A nanobody against an ArsR family regulator

The starting design is a nanobody that rests all three CDR loops on its target, an ArsR family transcriptional regulator from Sulfolobaceae. Every structure here, and every gain, loss or tie, is a computational estimate rather than a measurement.

Target: MTAKELLNPSILKILYILFKEGEINISKLAKETKLNYSTLLKYIEILEQKKLIEVIRGDRSKIIRLNYANPKVIILKNLFEELEDI

Starting nanobody: QVQLQESGGGLVQPGGSLRLSCAASGSIFSILEMGWYRQTPGNQRELVATINDFGSKNYADSLKGRFTISRENAENTVYLQMNSLKPEDTAIYYCKYIIMGASGDIYEYWGQGTQVTVSS

Predicted structure:
Amino acid sequence: MTAKELLNPSILKILYILFKEGEINISKLAKETKLNYSTLLKYIEILEQKKLIEVIRGDRSKIIRLNYANPKVIILKNLFEELEDI
Amino acid sequence: QVQLQESGGGLVQPGGSLRLSCAASGSIFSILEMGWYRQTPGNQRELVATINDFGSKNYADSLKGRFTISRENAENTVYLQMNSLKPEDTAIYYCKYIIMGASGDIYEYWGQGTQVTVSS
Repeated sequence: MTAKELLNPSILKILYILFKEGEINISKLAKETKLNYSTLLKYIEILEQKKLIEVIRGDRSKIIRLNYANPKVIILKNLFEELEDI
Repeated sequence: QVQLQESGGGLVQPGGSLRLSCAASGSIFSILEMGWYRQTPGNQRELVATINDFGSKNYADSLKGRFTISRENAENTVYLQMNSLKPEDTAIYYCKYIIMGASGDIYEYWGQGTQVTVSS
């Protein structure tokens, strides 16, 4: 994923919601992002391929969270924390 | 184990109307989203409209106002009402369902496509 793709408002919204919520299921993420499921699933696939998020099977739904093992996600977390003061 | 059956395509004159239907059958636990896409030769499939399990609708900007998506809650059927049809609406129209299984797996299903042709 290029930096231009990361600056996509929908991707940034997904990442910020994951930062705030920790873990979230796909249905709640769709509701909070206001994305249709087709668009959301495509972005989730891209973010998972780039190892920015993890998709984990829960009991009855997929659970989505930031991949904090990735140093780039630590940078994103710090950025989001700094932006909380705005 | 989900099958989609599209209907309602055909030939129509400019300014006319068509109503597309897509019924889903089989082992269906939870439908997250139903939608319509269209494709012309040499091009990628493009979004026409979606309706999700919250009742939220999304339309391609260029089609808003002429096309209306709706759903039949009890029959796992999605509709596309197409009004004021133009020659540029000529395409194969596909329905797409996004379905969550009981285990939480998410599946995408496509219909076979139905031809819509708008010409004099």

Numbering runs sequentially along each chain, not by an antibody scheme. The binder's Leu32, Glu33, Asn52, Asp53 and Ile98 gather around the target's helical Tyr37. The neighbouring Ser38 makes hydrogen bonds with the binder's Glu33, Lys96 and its own framework Tyr37. Farther out, the binder's Phe54, Asp105 and Ile106 make further contacts. Each step mutates the template, the best design so far, and is judged against it.

1. After Glu33 to Arg in CDR1 and Ile98 to Leu in CDR3, how well does this nanobody bind? Less well, the prediction says, and no reliable pose emerges. Glu33 hydrogen-bonds to the target's Ser38 and nearby backbone, while Ile98 lies against its Tyr37, Ser38 and Leu41. Arginine cannot accept those bonds and leucine branches differently, so either could be responsible.

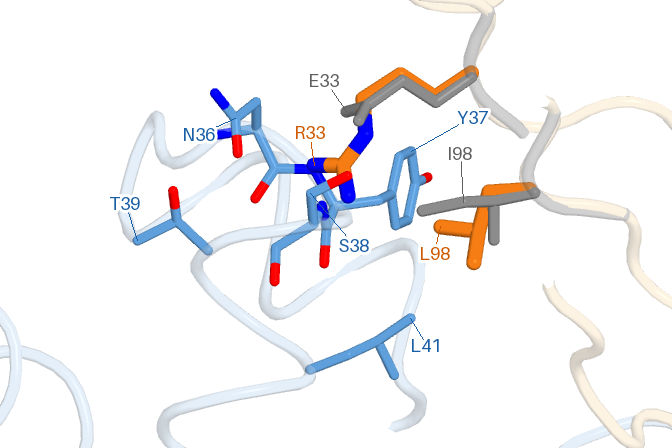
Glu33 to Arg and Ile98 to Leu, overlaid on the earlier pose near target Tyr37 and Ser38, with old side chains gray, new ones orange and target residues blue. These views use one predicted model apiece and draw its polar contacts as dashes; a bond that most other predictions lack is treated as absent in the text.

2. What does Ser56 to Leu in CDR2 do to the interaction? It is predicted to tighten it. Serine has no lasting contact, whereas leucine reaches the target's loop residue Lys34, plausibly meeting the hydrocarbon part of its side chain. The binder's Phe54 also gains contact with target Tyr37. This becomes the template.

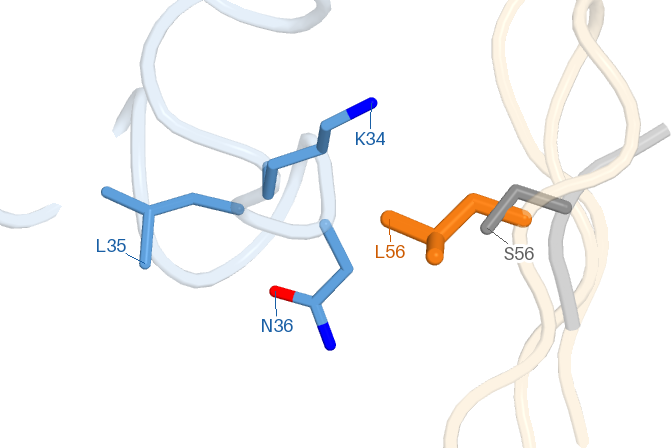
Ser56 to Leu beside target Lys34, Leu35 and Asn36.

3. Would one expect Asp105 to Ser in CDR3 to bind less well than the template? Yes, weaker binding is expected. Aspartate forms a salt bridge with Arg57 on a target strand, and the short, neutral serine finds no partner. The binder's Phe54 also loses target Tyr37. Negative charge seems useful here, and Asp105 stays.

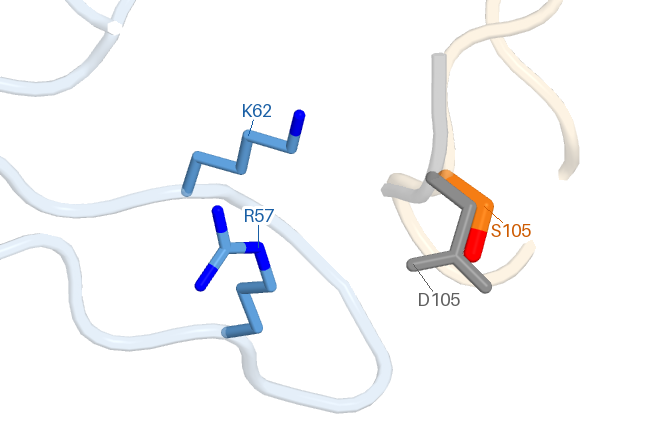
Asp105 to Ser near target Arg57 and Lys62.

4. Do Asn52 to Leu in CDR2 and Ile106 to Asn in CDR3 affect binding at all? Yes, they greatly weaken predicted binding, leaving the pose uncertain. In the template, Asn52 meets the target's Tyr37 and Ile106 covers its Ile26 and Leu41. A polar amide probably suits that greasy patch poorly, though leucine at 52 may share the blame.

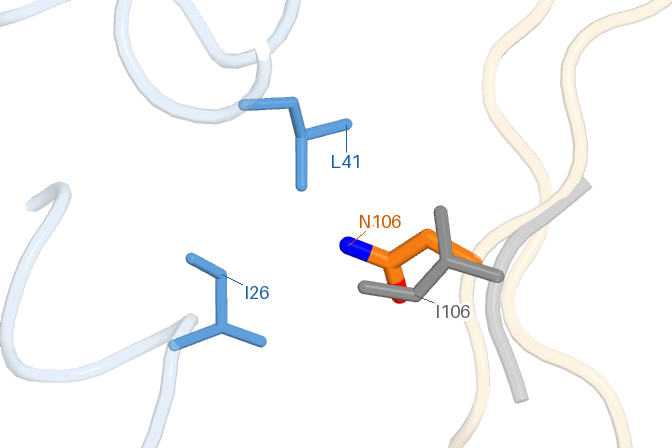
Ile106 to Asn, overlaid on the earlier pose near target Ile26 and Leu41.

5. Is the variant with Ser30 to Arg in CDR1 and Asn58 to Asp in CDR2 a stronger binder? Yes, it is modelled as stronger. Asp58 turns a glancing touch on the target's Asn36 into a hydrogen bond, a natural pairing of carboxylate and amide. Binder Ser103 regains a backbone bond to target Arg57 that the starting design has. Position 30 makes no steady contact before or after, but neither mutation is tested alone. Both join the template.

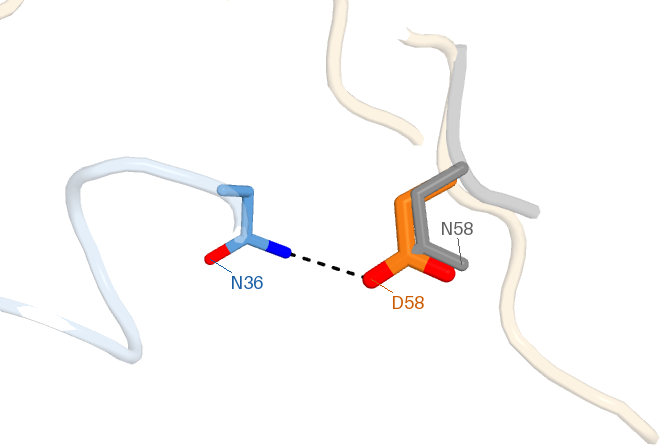
Asn58 to Asp beside target Asn36.

6. How well does the nanobody bind after Thr50 to Gly and Asp53 to Ser, both in CDR2? Probably far less well, with no dependable pose. Thr50 only grazes the target's Asn36, but Asp53 both touches and hydrogen-bonds to its Tyr37. Serine may fall short of that tyrosine, and glycine may loosen the binder's own structure.

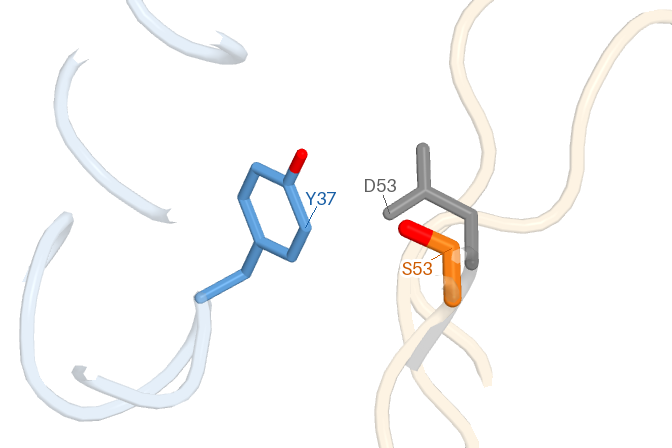
Asp53 to Ser beside target Tyr37.

7. What do Phe54 to Asp in CDR2 and Tyr107 to Asp in CDR3 do to the interaction? They loosen it in the model. The Phe54 ring spans the target's Ala30, Lys31 and Tyr37, while aspartate merely brushes Lys31. Binder Asp53 also lets go of target Tyr37, and Ile106 of target Ile26. Position 107 has no steady contact either way, so losing the ring is the likelier, though unproven, cause.

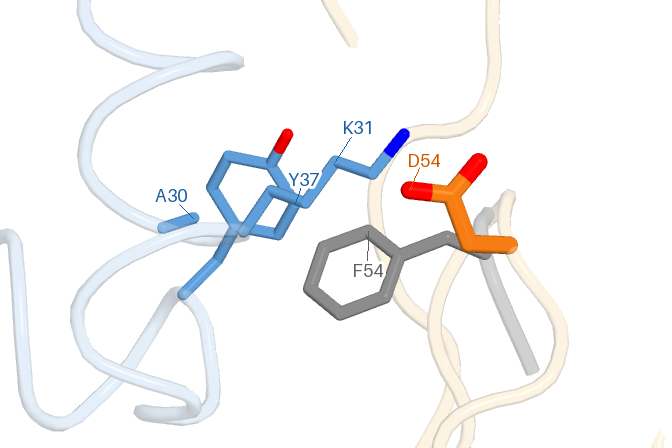
Phe54 to Asp near target Ala30, Lys31 and Tyr37.

8. Would one anticipate poorer binding with Leu32 to Val in CDR1 and Asn52 to Ile in CDR2? Yes, much poorer binding is anticipated, and the pose is unresolved. Both original residues lean on the target's Tyr37. Valine shortens one support while branched isoleucine may crowd the other, but their effects cannot be separated.

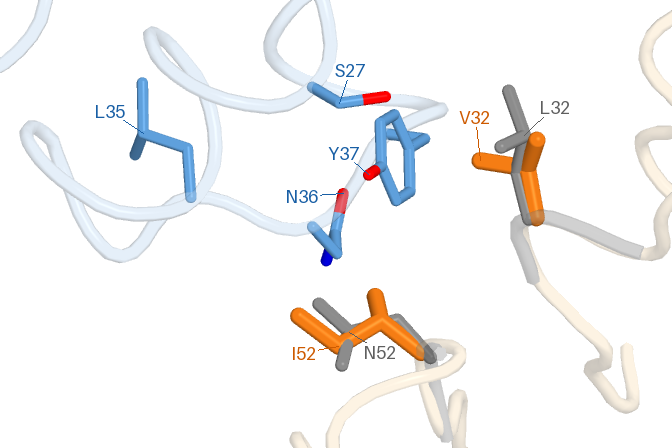
Leu32 to Val and Asn52 to Ile, overlaid on the earlier pose near target Leu35, Asn36 and Tyr37.

9. Do Leu56 to Met in CDR2 and Ile106 to Met in CDR3 change binding at all? Not really, they are computed to be about neutral. Met56 keeps leucine's contacts with the target's Lys34 and Leu35, and Met106 still covers its Ile26 and Leu41, although binder Ser103 loses its backbone bond. Both sites seem to accept another hydrophobic side chain of similar size. The template is unchanged.

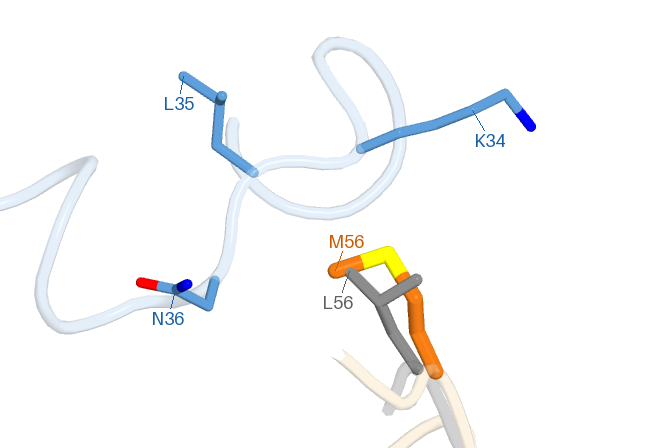
Leu56 to Met beside target Lys34, Leu35 and Asn36.

10. Do Asn52 to Ala in CDR2 and Met100 to Glu in CDR3 make a stronger binder? Yes, by prediction they do. Alanine still meets the target's Tyr37, while position 100 trades faint contact with its Ile26 and Ser27 for faint contact with Ser61. Binder Leu56 loses target Lys34, and Ser103 its backbone bond, so the contacts do not explain the gain. With steps 4 and 8, it hints that space at 52 is limited. Both mutations enter the template.

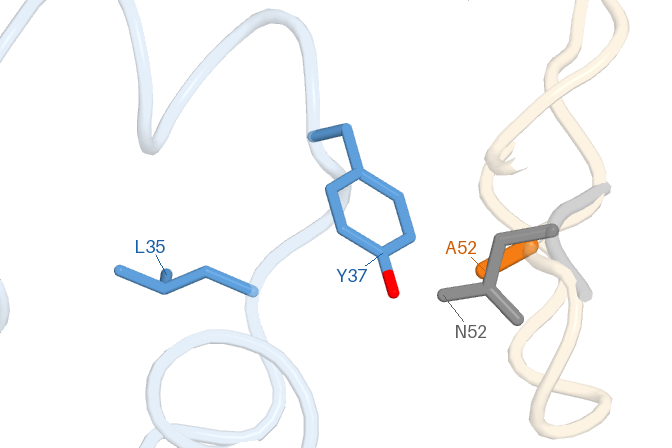
Asn52 to Ala near target Leu35 and Tyr37.

11. After Leu56 to Ser in CDR2 and Gly101 to Pro in CDR3, how does binding fare? Probably far worse, and no convincing pose is found. The first mutation reverses step 2, removing the leucine that now rests on the target's Leu35. Gly101 has no steady contact, but rigid proline could reshape CDR3 and add to the loss.

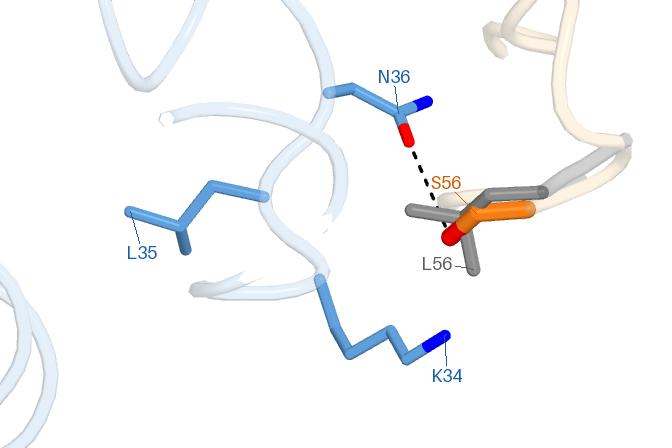
Leu56 to Ser near target Lys34, Leu35 and Asn36.

12. What do Asp105 to Ile and Glu108 to Asp, both in CDR3, do to the interaction? They are predicted to loosen it greatly. Isoleucine gives up the salt bridge to the target's Arg57 and gains nothing. The shorter Asp108 loses a faint touch on target Leu41, and binder Lys96 no longer bonds to target Ser38. Step 3 suggests the missing charge explains at least part of this.

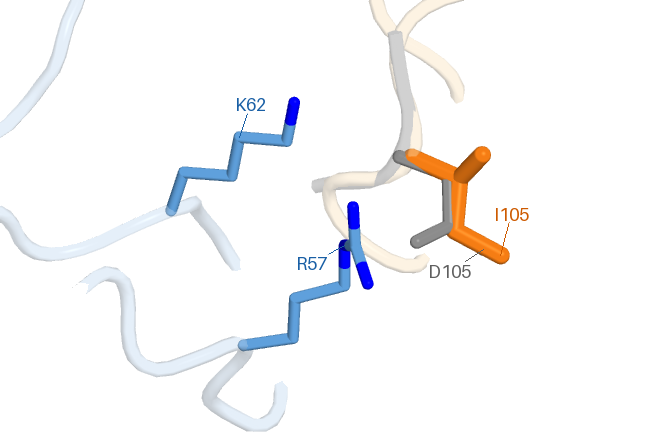
Asp105 to Ile near target Arg57 and Lys62.

13. Would one expect Leu56 to Arg in CDR2 to bind less well? Yes, weaker binding is expected. Arginine lies along the target's Lys34 and hydrogen-bonds to its backbone, but abandons Leu35. The new bond apparently does not repay losing hydrophobic contact and placing a positive charge beside a lysine. Leu56 stays.

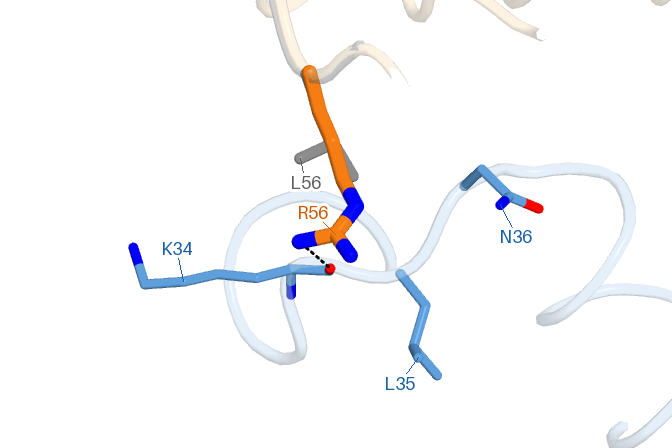
Leu56 to Arg beside target Lys34, Leu35 and Asn36.

14. Do Arg30 to Leu in CDR1 and Asp105 to Tyr in CDR3 do anything to binding? Yes, they sharply weaken it in the model. In the current template Arg30 hydrogen-bonds to the target's Ser27, and leucine makes no steady contact there. Tyrosine lies against target Arg57 but forms no salt bridge. Two polar links go at once, and each may count.

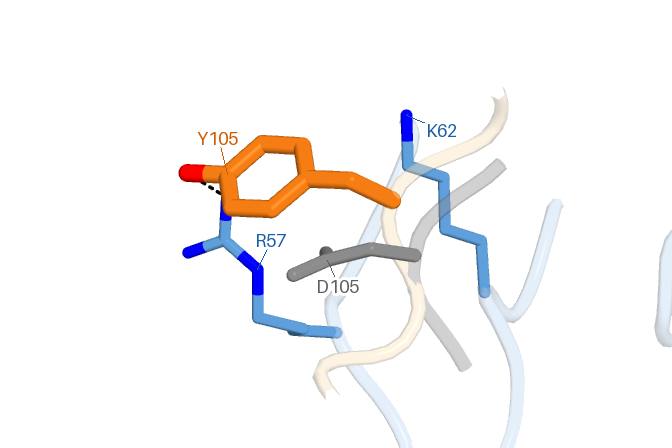
Asp105 to Tyr near target Arg57 and Lys62.

15. Is the variant with Asp53 to Arg in CDR2 and Gly104 to Ile in CDR3 a stronger binder? No, it is modelled as far weaker and has no trustworthy pose. Arginine replaces a compact hydrogen-bond partner of the target's Tyr37 with a long, positive one. Gly104 skims the target's Arg60, Ser61 and Lys62, where isoleucine may not fit. Either could be at fault.

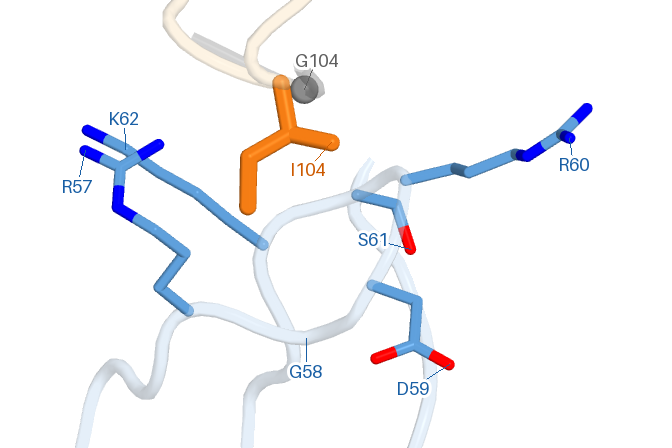
Gly104 to Ile, overlaid on the earlier pose beside the target stretch from Arg57 to Lys62.

16. After Asp105 to Glu in CDR3, how well does this nanobody bind? Probably about as well as before. Glutamate keeps the salt bridge to the target's Arg57 and adds one to Lys62, while binder Leu56 regains target Lys34. The extra contacts bring no clear benefit, which suggests that charge matters more here than reach. The template keeps aspartate.

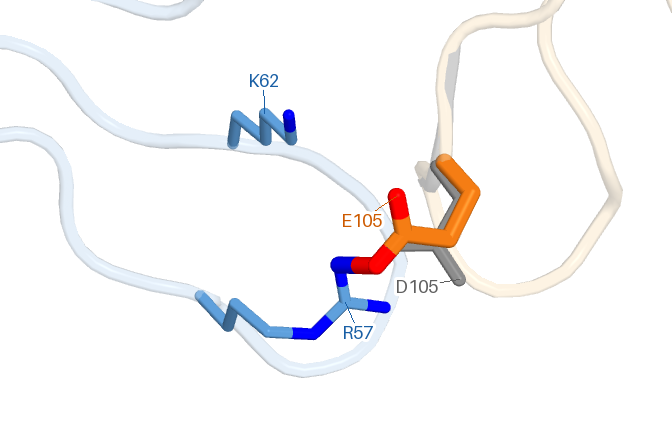
Asp105 to Glu near target Arg57 and Lys62.

The best design is the template from step 10, carrying Ser30 to Arg, Asn52 to Ala, Ser56 to Leu, Asn58 to Asp and Met100 to Glu. It is predicted to bind far better than the start, with moderate confidence in the modelled interface.

Final nanobody: QVQLQESGGGLVQPGGSLRLSCAASGSIFRILEMGWYRQTPGNQRELVATIADFGLKDYADSLKGRFTISRENAENTVYLQMNSLKPEDTAIYYCKYIIEGASGDIYEYWGQGTQVTVSS

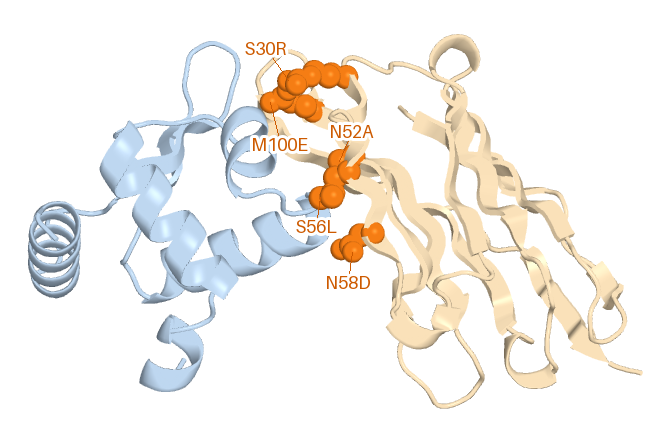
The final complex, with the target pale blue, the binder pale orange and side chains that differ from the start as orange spheres.

What does this target want from a binder? The predictions favor enclosing its Tyr37 with the binder's Leu32, Asp53, Phe54, Ile98 and a small residue at 52, while Glu33, Lys96 and the framework tyrosine hydrogen-bond to its Ser38. Around that core they favor leucine or methionine at 56 against target Leu35, isoleucine or methionine at 106 against Leu41, and an acid at 105 facing Arg57. Asp58 and Arg30 add hydrogen bonds to the target's Asn36 and Ser27.

The clearest things to avoid are losing the charge at 105 and placing serine or arginine at 56. The predictions also disfavor disturbing the residues around target Tyr37 with added bulk or reversed charge, making 54 or 106 polar, and replacing the CDR3 glycines, though those warnings rest only on paired mutations.